# Nanobody mutations at the interface with a thioredoxin-like protein

Target, a thioredoxin-like fold domain-containing protein from the Patescibacteria group: MRIQLYDRGTPQGKLMFANIEAICQRLQIDYDPEYIQDMNRVYSMGLQGKTILLINNKVALIDKYPPLRELEALISDYIK

Starting nanobody, numbered sequentially along the chain: QVQLQESGGGLVQAGDSLRLSCAASGRSISEYSMGWFRQAPGKEREFVAASVFTTTYADSVKGRFTISRNNAKNTVYLQMNSLKPEDTAVYYCVAWNGPPTDDDDSDDIEIYWGQGTQVTVSS

Predicted complex (target, then binder):
């Protein structure tokens, strides 16, 4: 499972990434999540936003910062 | 609603240790995820350490820095060992993932920052 958070360095994005790291450790996800400040790839896909979460190359969230429990549930669904 | 005040910064030599403290008031730190960020002059604020379910660290500080809590004192710590000149920054305590404050905040993280404490590491 590959988790990529695209964010140009917003406070919300950086804290969301800290949440994602903690979730990945708790769920024992093999690949480290990536924090990516260069937005070029997601913009070339036709996406728009300040903070974009991709899971397995599919859009999971755009400009949304769910509470920790909801974010964990969202990521957990991709394990199954 | 939680208020955070950092202390323990100062001027030290490369290789020294420092322990930063973040005293919280208004709310218990047990209700929050707690963390540390730092900002060097002319740079964006960067992640250092977080205590969420577990502890996580920036690669640049792993093995040297340790985040911890004392719930009885309502205080979060950052133990910094083997300090390097590149660790020079203002260090900020942060709290998030706390109790909801209103119905409209589902799209935003409520973030509580301290005022910062300066750490300067000379060669």
């Amino acid at each position: 499972m590959r988790i990529q958070l695209y964010d140009r360095g917003t406070p919300q994005g950086k804290l969301m990434f800290a949440n994602i790291e903690a979730i990945c450790q708790r769920l024992q996800i093999d690949y480290d999540p990536e924090y990516i400040q260069d937005m070029n790839r997601v913009y070339s896909m036709g996406l728009q936003g300040k903070t974009i979460l991709l899971i397995n190359n599919k859009v999971a969230l755009i400009d949304k910062y769910p509470p920790l429990r909801e974010l964990e549930a969202l990521i957990s669904d991709y394990i199954k | 609603q939680v208020q955070l005040q950092e202390s323990g910064g100062g001027l030290v030599q490369a290789g020294d240790s420092l322990r930063l403290s973040c005293a919280a008031s208004g709310r218990s730190i047990s209700e929050y995820s707690m963390g540390w960020f730092r900002q060097a002059p002319g740079k964006e604020r960067e992640f250092v350490a977080a205590s969420v379910f577990t502890t996580t660290y920036a690669d640049s500080v792993k093995g040297r820095f340790t985040i911890s809590r004392n719930n009885a004192k309502n205080t979060v710590y950052l133990q910094m060992n083997s300090l390097k000149p590149e660790d020079t920054a203002v260090y900020y305590c942060v709290a998030w993932n706390g109790p909801p404050t209103d119905d409209d905040d589902s799209d935003d993280i409520e973030i509580y920052w301290g005022q910062g404490t300066q750490v300067t590491v000379s060669s």

All structures and binding effects described here were predicted by computation, and none was measured at the bench.

## CDR2 and the base of CDR3

The V52A+N97D candidate was scored against the starting template, and its predicted binding was much worse. Binder V52 had packed on target A22 and L68, while binder N97 had hydrogen-bonded to target N19 and touched L68. The candidate could not be placed reliably on the target, leaving no new contacts to interpret.

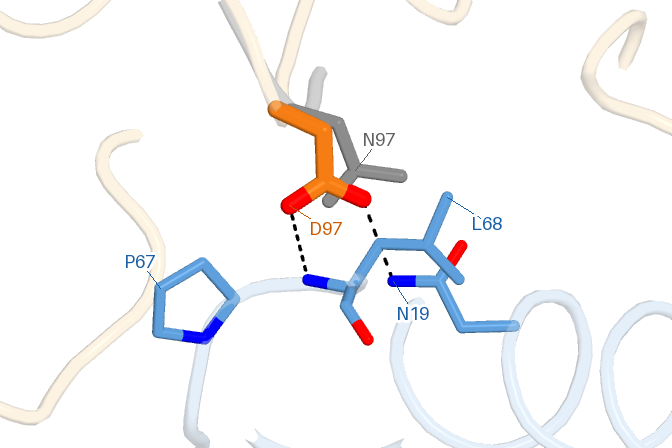
N97D beside target N19, P67 and L68, with the old side chain gray, the new one orange and target residues blue. Only one of the repeated predictions is pictured each time, with dashes for its possible hydrogen bonds; the discussion ignores those that don't recur across predictions.

With V94W, predicted binding weakened sharply. Binder V94 had rested against target L15, and the tryptophan version gave no trustworthy pose. The large ring may not have fitted where valine did.

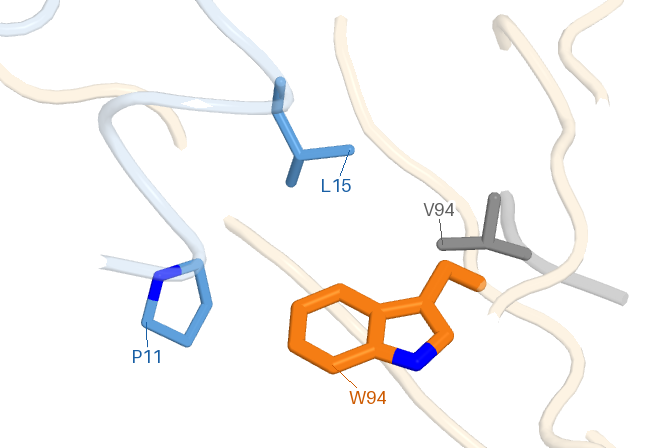
V94W with target P11 and L15.

Here T54S+N97R raised predicted binding, and the candidate became the template. Binder S54 kept threonine's hydrogen bond to target Q25, while R97 gave up asparagine's contacts and found no lasting partner. Neighboring binder W96 gained packing on target A18 and N19. That closer fit may explain the gain, which could not be assigned to either mutation alone.

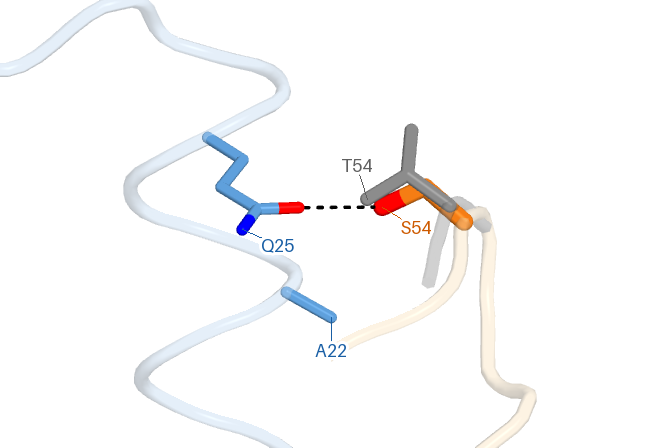
T54S with target A22 and Q25.

## The CDR2 tip and the middle of CDR3

T101S was evaluated next, and the resulting nanobody was predicted to bind about as tightly as the template. Serine kept threonine's packing on target E70 and added side-chain and backbone hydrogen bonds to it. These brought no evident benefit, perhaps because water competes well for such bonds, and T101 stayed.

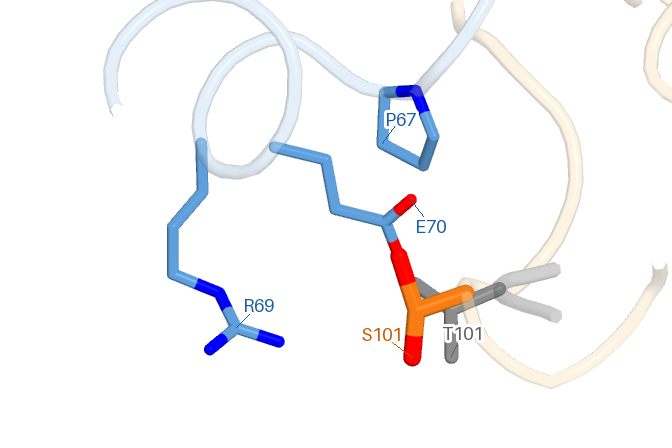
T101S with target P67, R69 and E70.

With F53R+T101A in place, the modelled nanobody engaged the target far worse than the template did. Binder F53 had packed on target A22, I23, R26 and L68. Arginine kept the latter two and formed a salt bridge with target E72, but lost A22 and I23 and brought positive charge close to R26. Binder A101 only grazed target E70. Lost hydrophobic packing and charge repulsion were plausible causes, though T101A may have contributed.

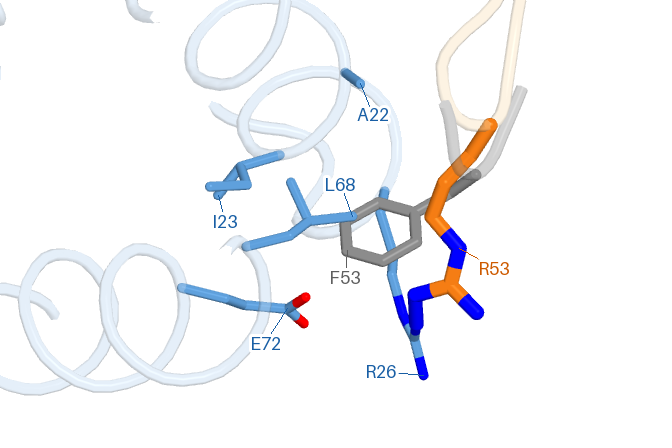
F53R with target A22, I23, R26, L68 and E72.

Scored against the template, S54Y was judged worse in predicted binding. Tyrosine exchanged serine's hydrogen bond to target Q25 for packing on Q25 and R26, and binder W96 stopped packing on target N19. The position appeared to suit a small hydroxyl side chain better than a bulky ring.

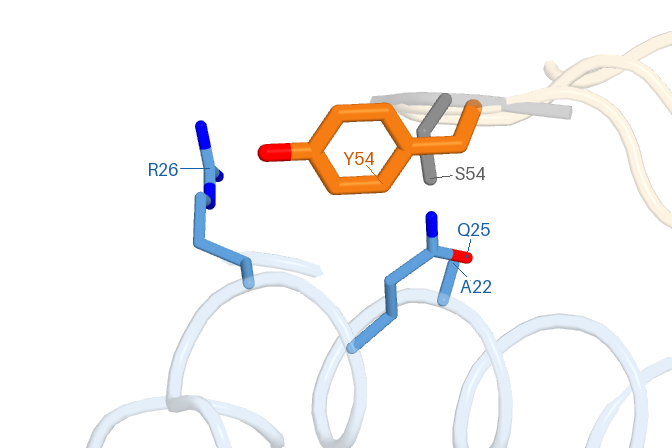
S54Y with target A22, Q25 and R26.

With G98D+P99L, computed binding fell steeply. Binder G98 and P99 had only skimmed the target's Y65–P67 loop. D98 packed on target P67 and L68 and hydrogen-bonded to the L68 backbone, while L99 brushed P67, and binder E44 gained a bond to target Q37. However, binder W96 lost its packing on target N19, and binder I109 on target Q12. Replacing glycine and proline together may have reshaped CDR3 at the expense of those contacts.

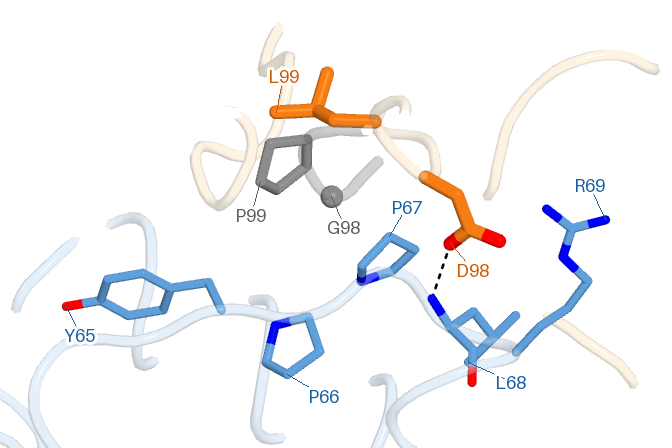
G98D+P99L with target residues Y65 through R69.

## CDR3 around target L15 and Y65

Here I109M raised predicted binding and was carried forward. Isoleucine had packed on target Q12 and Y65; methionine kept both and also reached L15 and M16. Its longer, unbranched side chain probably followed this largely hydrophobic surface more closely.

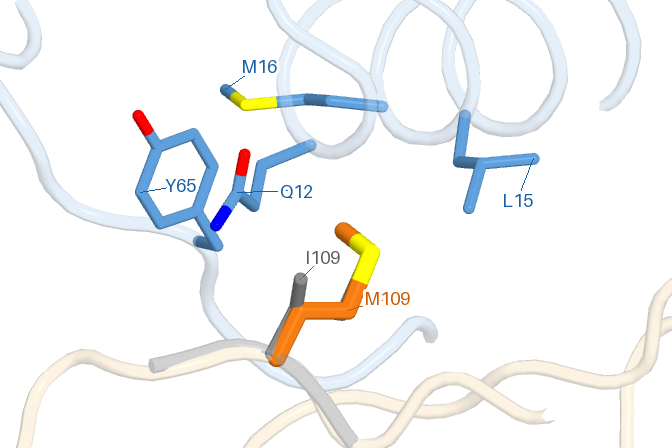
I109M with target Q12, L15, M16 and Y65.

Evaluation of D107F gave a nanobody expected to bind about as tightly as the template, so aspartate stayed. Binder D107 had formed a salt bridge with target K64 in the starting design, but by now only grazed target Y65. Phenylalanine made no persistent contact, so there seemed to be little to gain or lose.

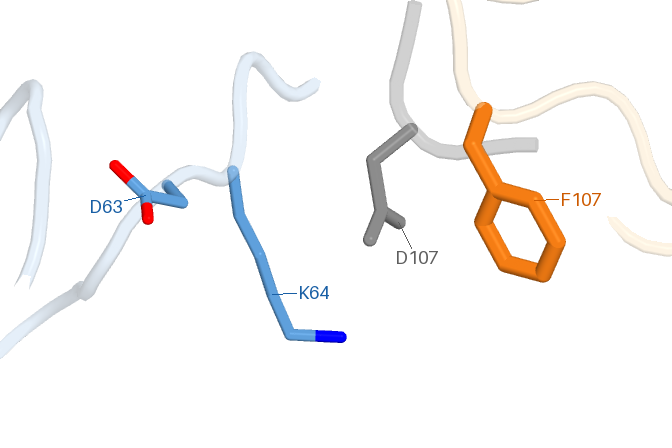
D107F with target D63 and K64.

With W96M in place, predicted engagement of the target was far poorer. Tryptophan had packed on target L15, A18 and N19 and hydrogen-bonded to N19; methionine retained only L15. Binder M109 also lost target L15 and M16, and binder R45 lost its backbone bond to target K14. New contacts from binder S33, F37 and V52 did not compensate. The broad indole ring, with its hydrogen-bond donor, seemed to support the surrounding interface too.

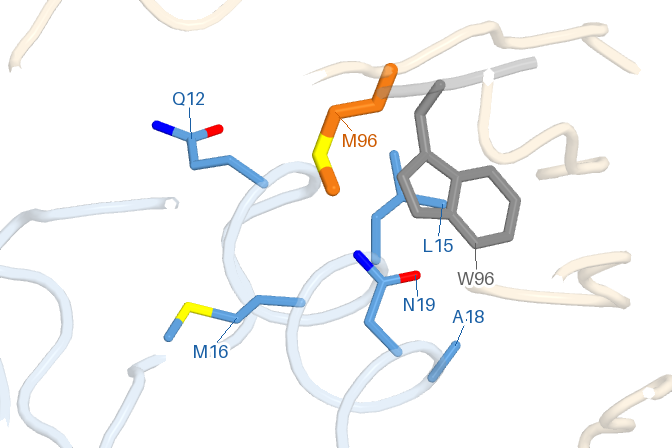
W96M with target Q12, L15, M16, A18 and N19.

## Target A22 and the Y65–P67 loop

The V52Q+G98L candidate was compared with the template, and its computed binding was much worse. Glutamine traded valine's packing on target A22 and L68 for a hydrogen bond to N19. Leucine pressed on target Y65, P66 and P67, which glycine had scarcely reached. Binder F47, T55 and T56 gained contacts, but M109 lost target M16. A polar group in a hydrophobic spot or crowding at position 98 could have been responsible.

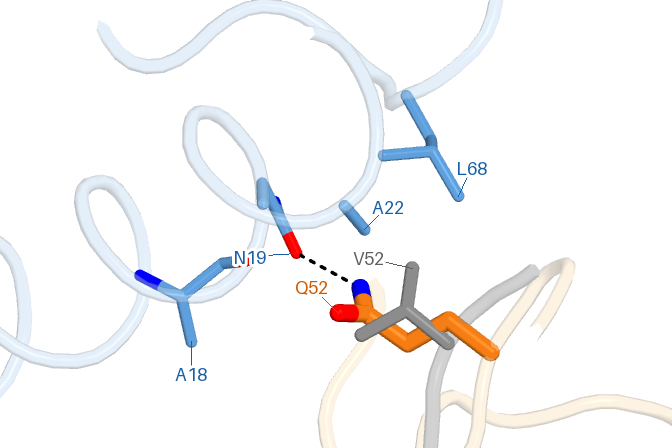
V52Q with target A18, N19, A22 and L68.

With V52A+F53I, predicted binding held steady, and the template was unchanged. Alanine largely withdrew from target A22 and L68, while isoleucine preserved phenylalanine's packing on A22, I23, R26 and L68. New hydrogen bonds from binder S33, S54 and T55 to target N19, A22 and Q25, respectively, may have offset the smaller side chains. V52A was thus tolerated in this setting, casting some suspicion on N97D in the first candidate.

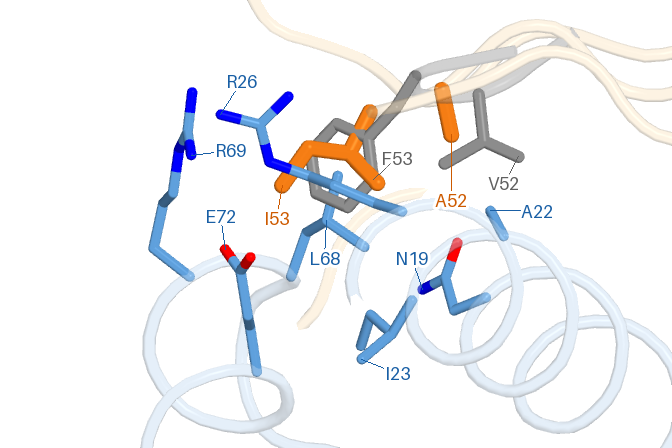
V52A+F53I with target N19, A22, I23, R26, L68 and E72.

Here P99Y improved computed binding, making this candidate the template. Proline had lightly touched target Y65 and P67, whereas tyrosine formed a backbone-to-backbone hydrogen bond with Y65. Binder P100 and T101 gained packing on target P67 and P66, respectively, and binder S33 bonded to target N19. Proline lacks a backbone NH and restricts the chain, so replacing it may have let the loop settle. The contacts showed no direct role for the tyrosine ring.

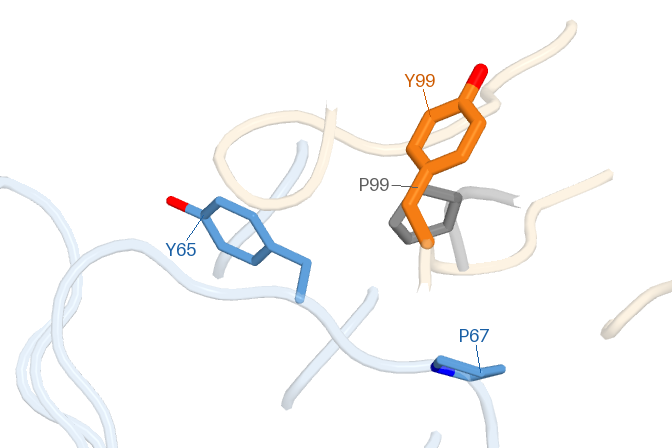
P99Y with target Y65 and P67.

## Along the target's P11–R26 helix and neighboring loop

When V94T was evaluated, the result was a nanobody predicted to bind about as well as the template. Threonine, similar in shape to valine but more polar, made only faint contact with target L15. Together with V94W, this suggested that size mattered more than close packing here. Valine was retained.

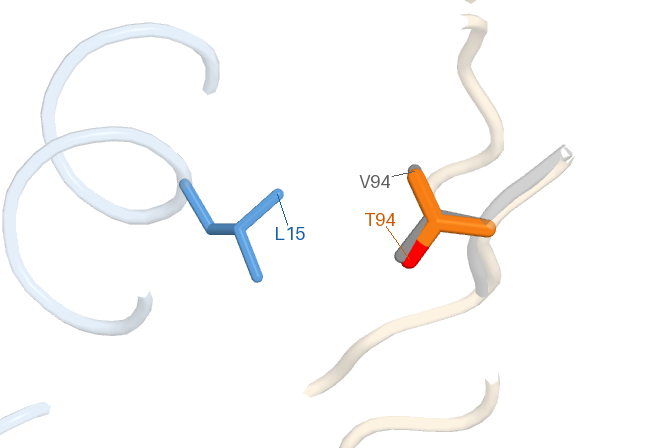
V94T with target L15.

With G98D+I111L in place, the target was predicted to be engaged far less well. Binder L111 added target P11 to isoleucine's contacts with Q12 and L15. Unlike glycine, D98 packed on target L68 and made backbone bonds with L68 and R69. The pose shifted: binder F37, Y99 and P100 gained contacts, but S33 lost its bond to target N19, E44 its salt bridge to target K14, and R45 its backbone bond to K14. The new grip on the loop apparently cost contacts on the helix.

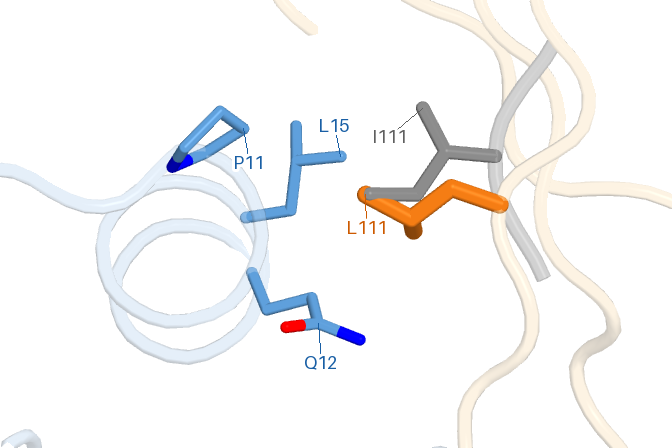
I111L with target P11, Q12 and L15.

Scored against the template, G98R+D107E was judged much worse in modelled binding. Binder R98 also packed on target L68 and made backbone bonds with L68 and R69, while E107, like aspartate, stayed at the fringe. Binder Y99 gained packing on target R69 but lost its bond to Y65, and the bonds from binder S33 to target N19 and from W96 to the target L15 backbone disappeared. Acidic, hydrophobic and basic replacements of G98 had all accompanied large predicted losses. This pointed to a need for glycine's smallness or flexibility, although none was tested alone.

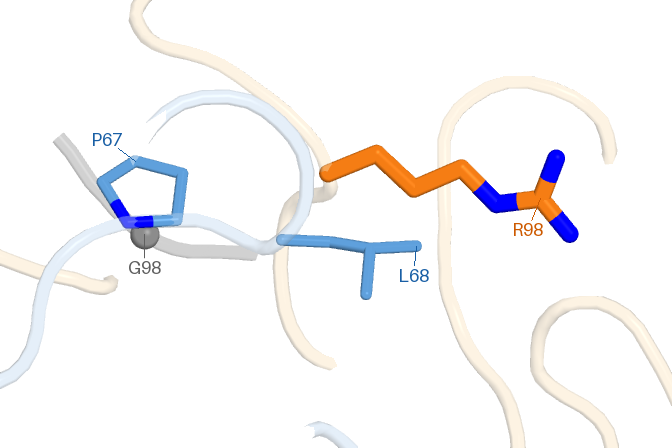
G98R with target P67 and L68, the old binder laid onto the new pose.

With A50V+F53L, predicted binding weakened. Binder V50, like alanine, hardly reached target A18. Leucine kept phenylalanine's packing on target I23 and R26 but lost A22, L68 and E72, and binder F37 and R45 lost their contacts with target K14. Thinner coverage by residue 53 was a likely contributor, though A50V could not be cleared.

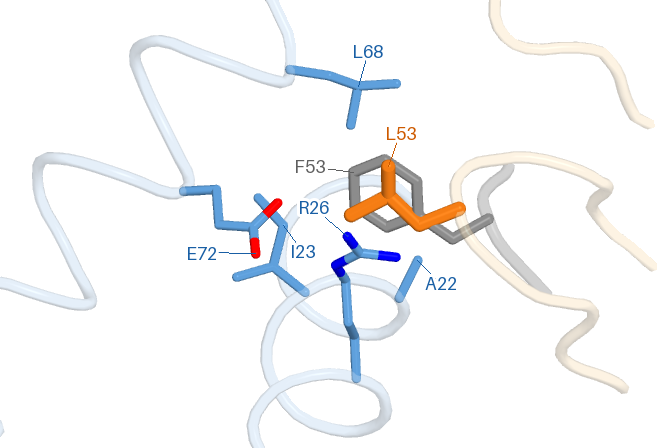
F53L with target A22, I23, R26, L68 and E72.

## What the target asks of a binder

The best design carried T54S+N97R+P99Y+I109M and was predicted to bind far better than the starting nanobody, with a confidently modelled interface.

Its sequence: QVQLQESGGGLVQAGDSLRLSCAASGRSISEYSMGWFRQAPGKEREFVAASVFSTTYADSVKGRFTISRNNAKNTVYLQMNSLKPEDTAVYYCVAWRGYPTDDDDSDDMEIYWGQGTQVTVSS

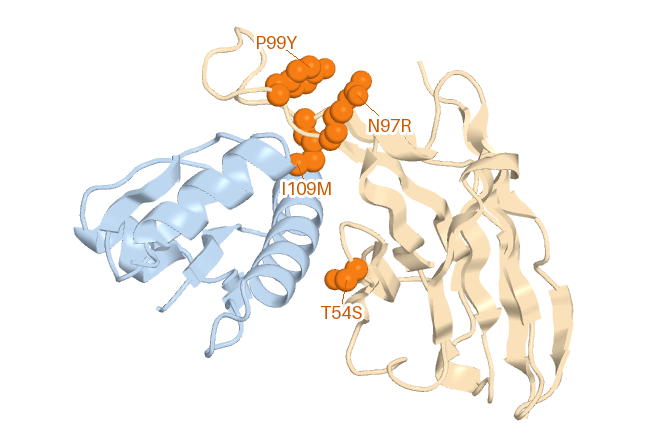
The whole final complex, with the target pale blue, the binder pale orange and side chains that differ from the start as orange spheres.

The predictions favored hydrophobic coverage of the target's P11–R26 helix. Binder W96 supplied a broad ring and hydrogen bonds around target L15, A18 and N19, while flexible M109 bridged target L15 and M16 to Y65. Binder F37, I111 and a compact residue at 94 surrounded target L15. Position 53 suited a hydrophobe spanning target A22, I23, R26 and L68: phenylalanine, or isoleucine when paired with A52.

Among polar contacts, the models favored a small hydroxyl at binder 54 for target Q25, and the hold of binder E44 and R45 on target K14. Along the target's Y65–P67 loop, they preferred glycine at binder 98 followed by Y99, bonded through its backbone. The tested changes at 101 and 107 offered no gain.

The predictions argued against bulky rings at binder 54 and 94 and against replacing W96. Less certainly, since the mutations came in pairs, they disfavored positive charge at 53, glutamine at 52 and any replacement of G98. Added contacts repeatedly failed to help when existing ones on the helix were lost.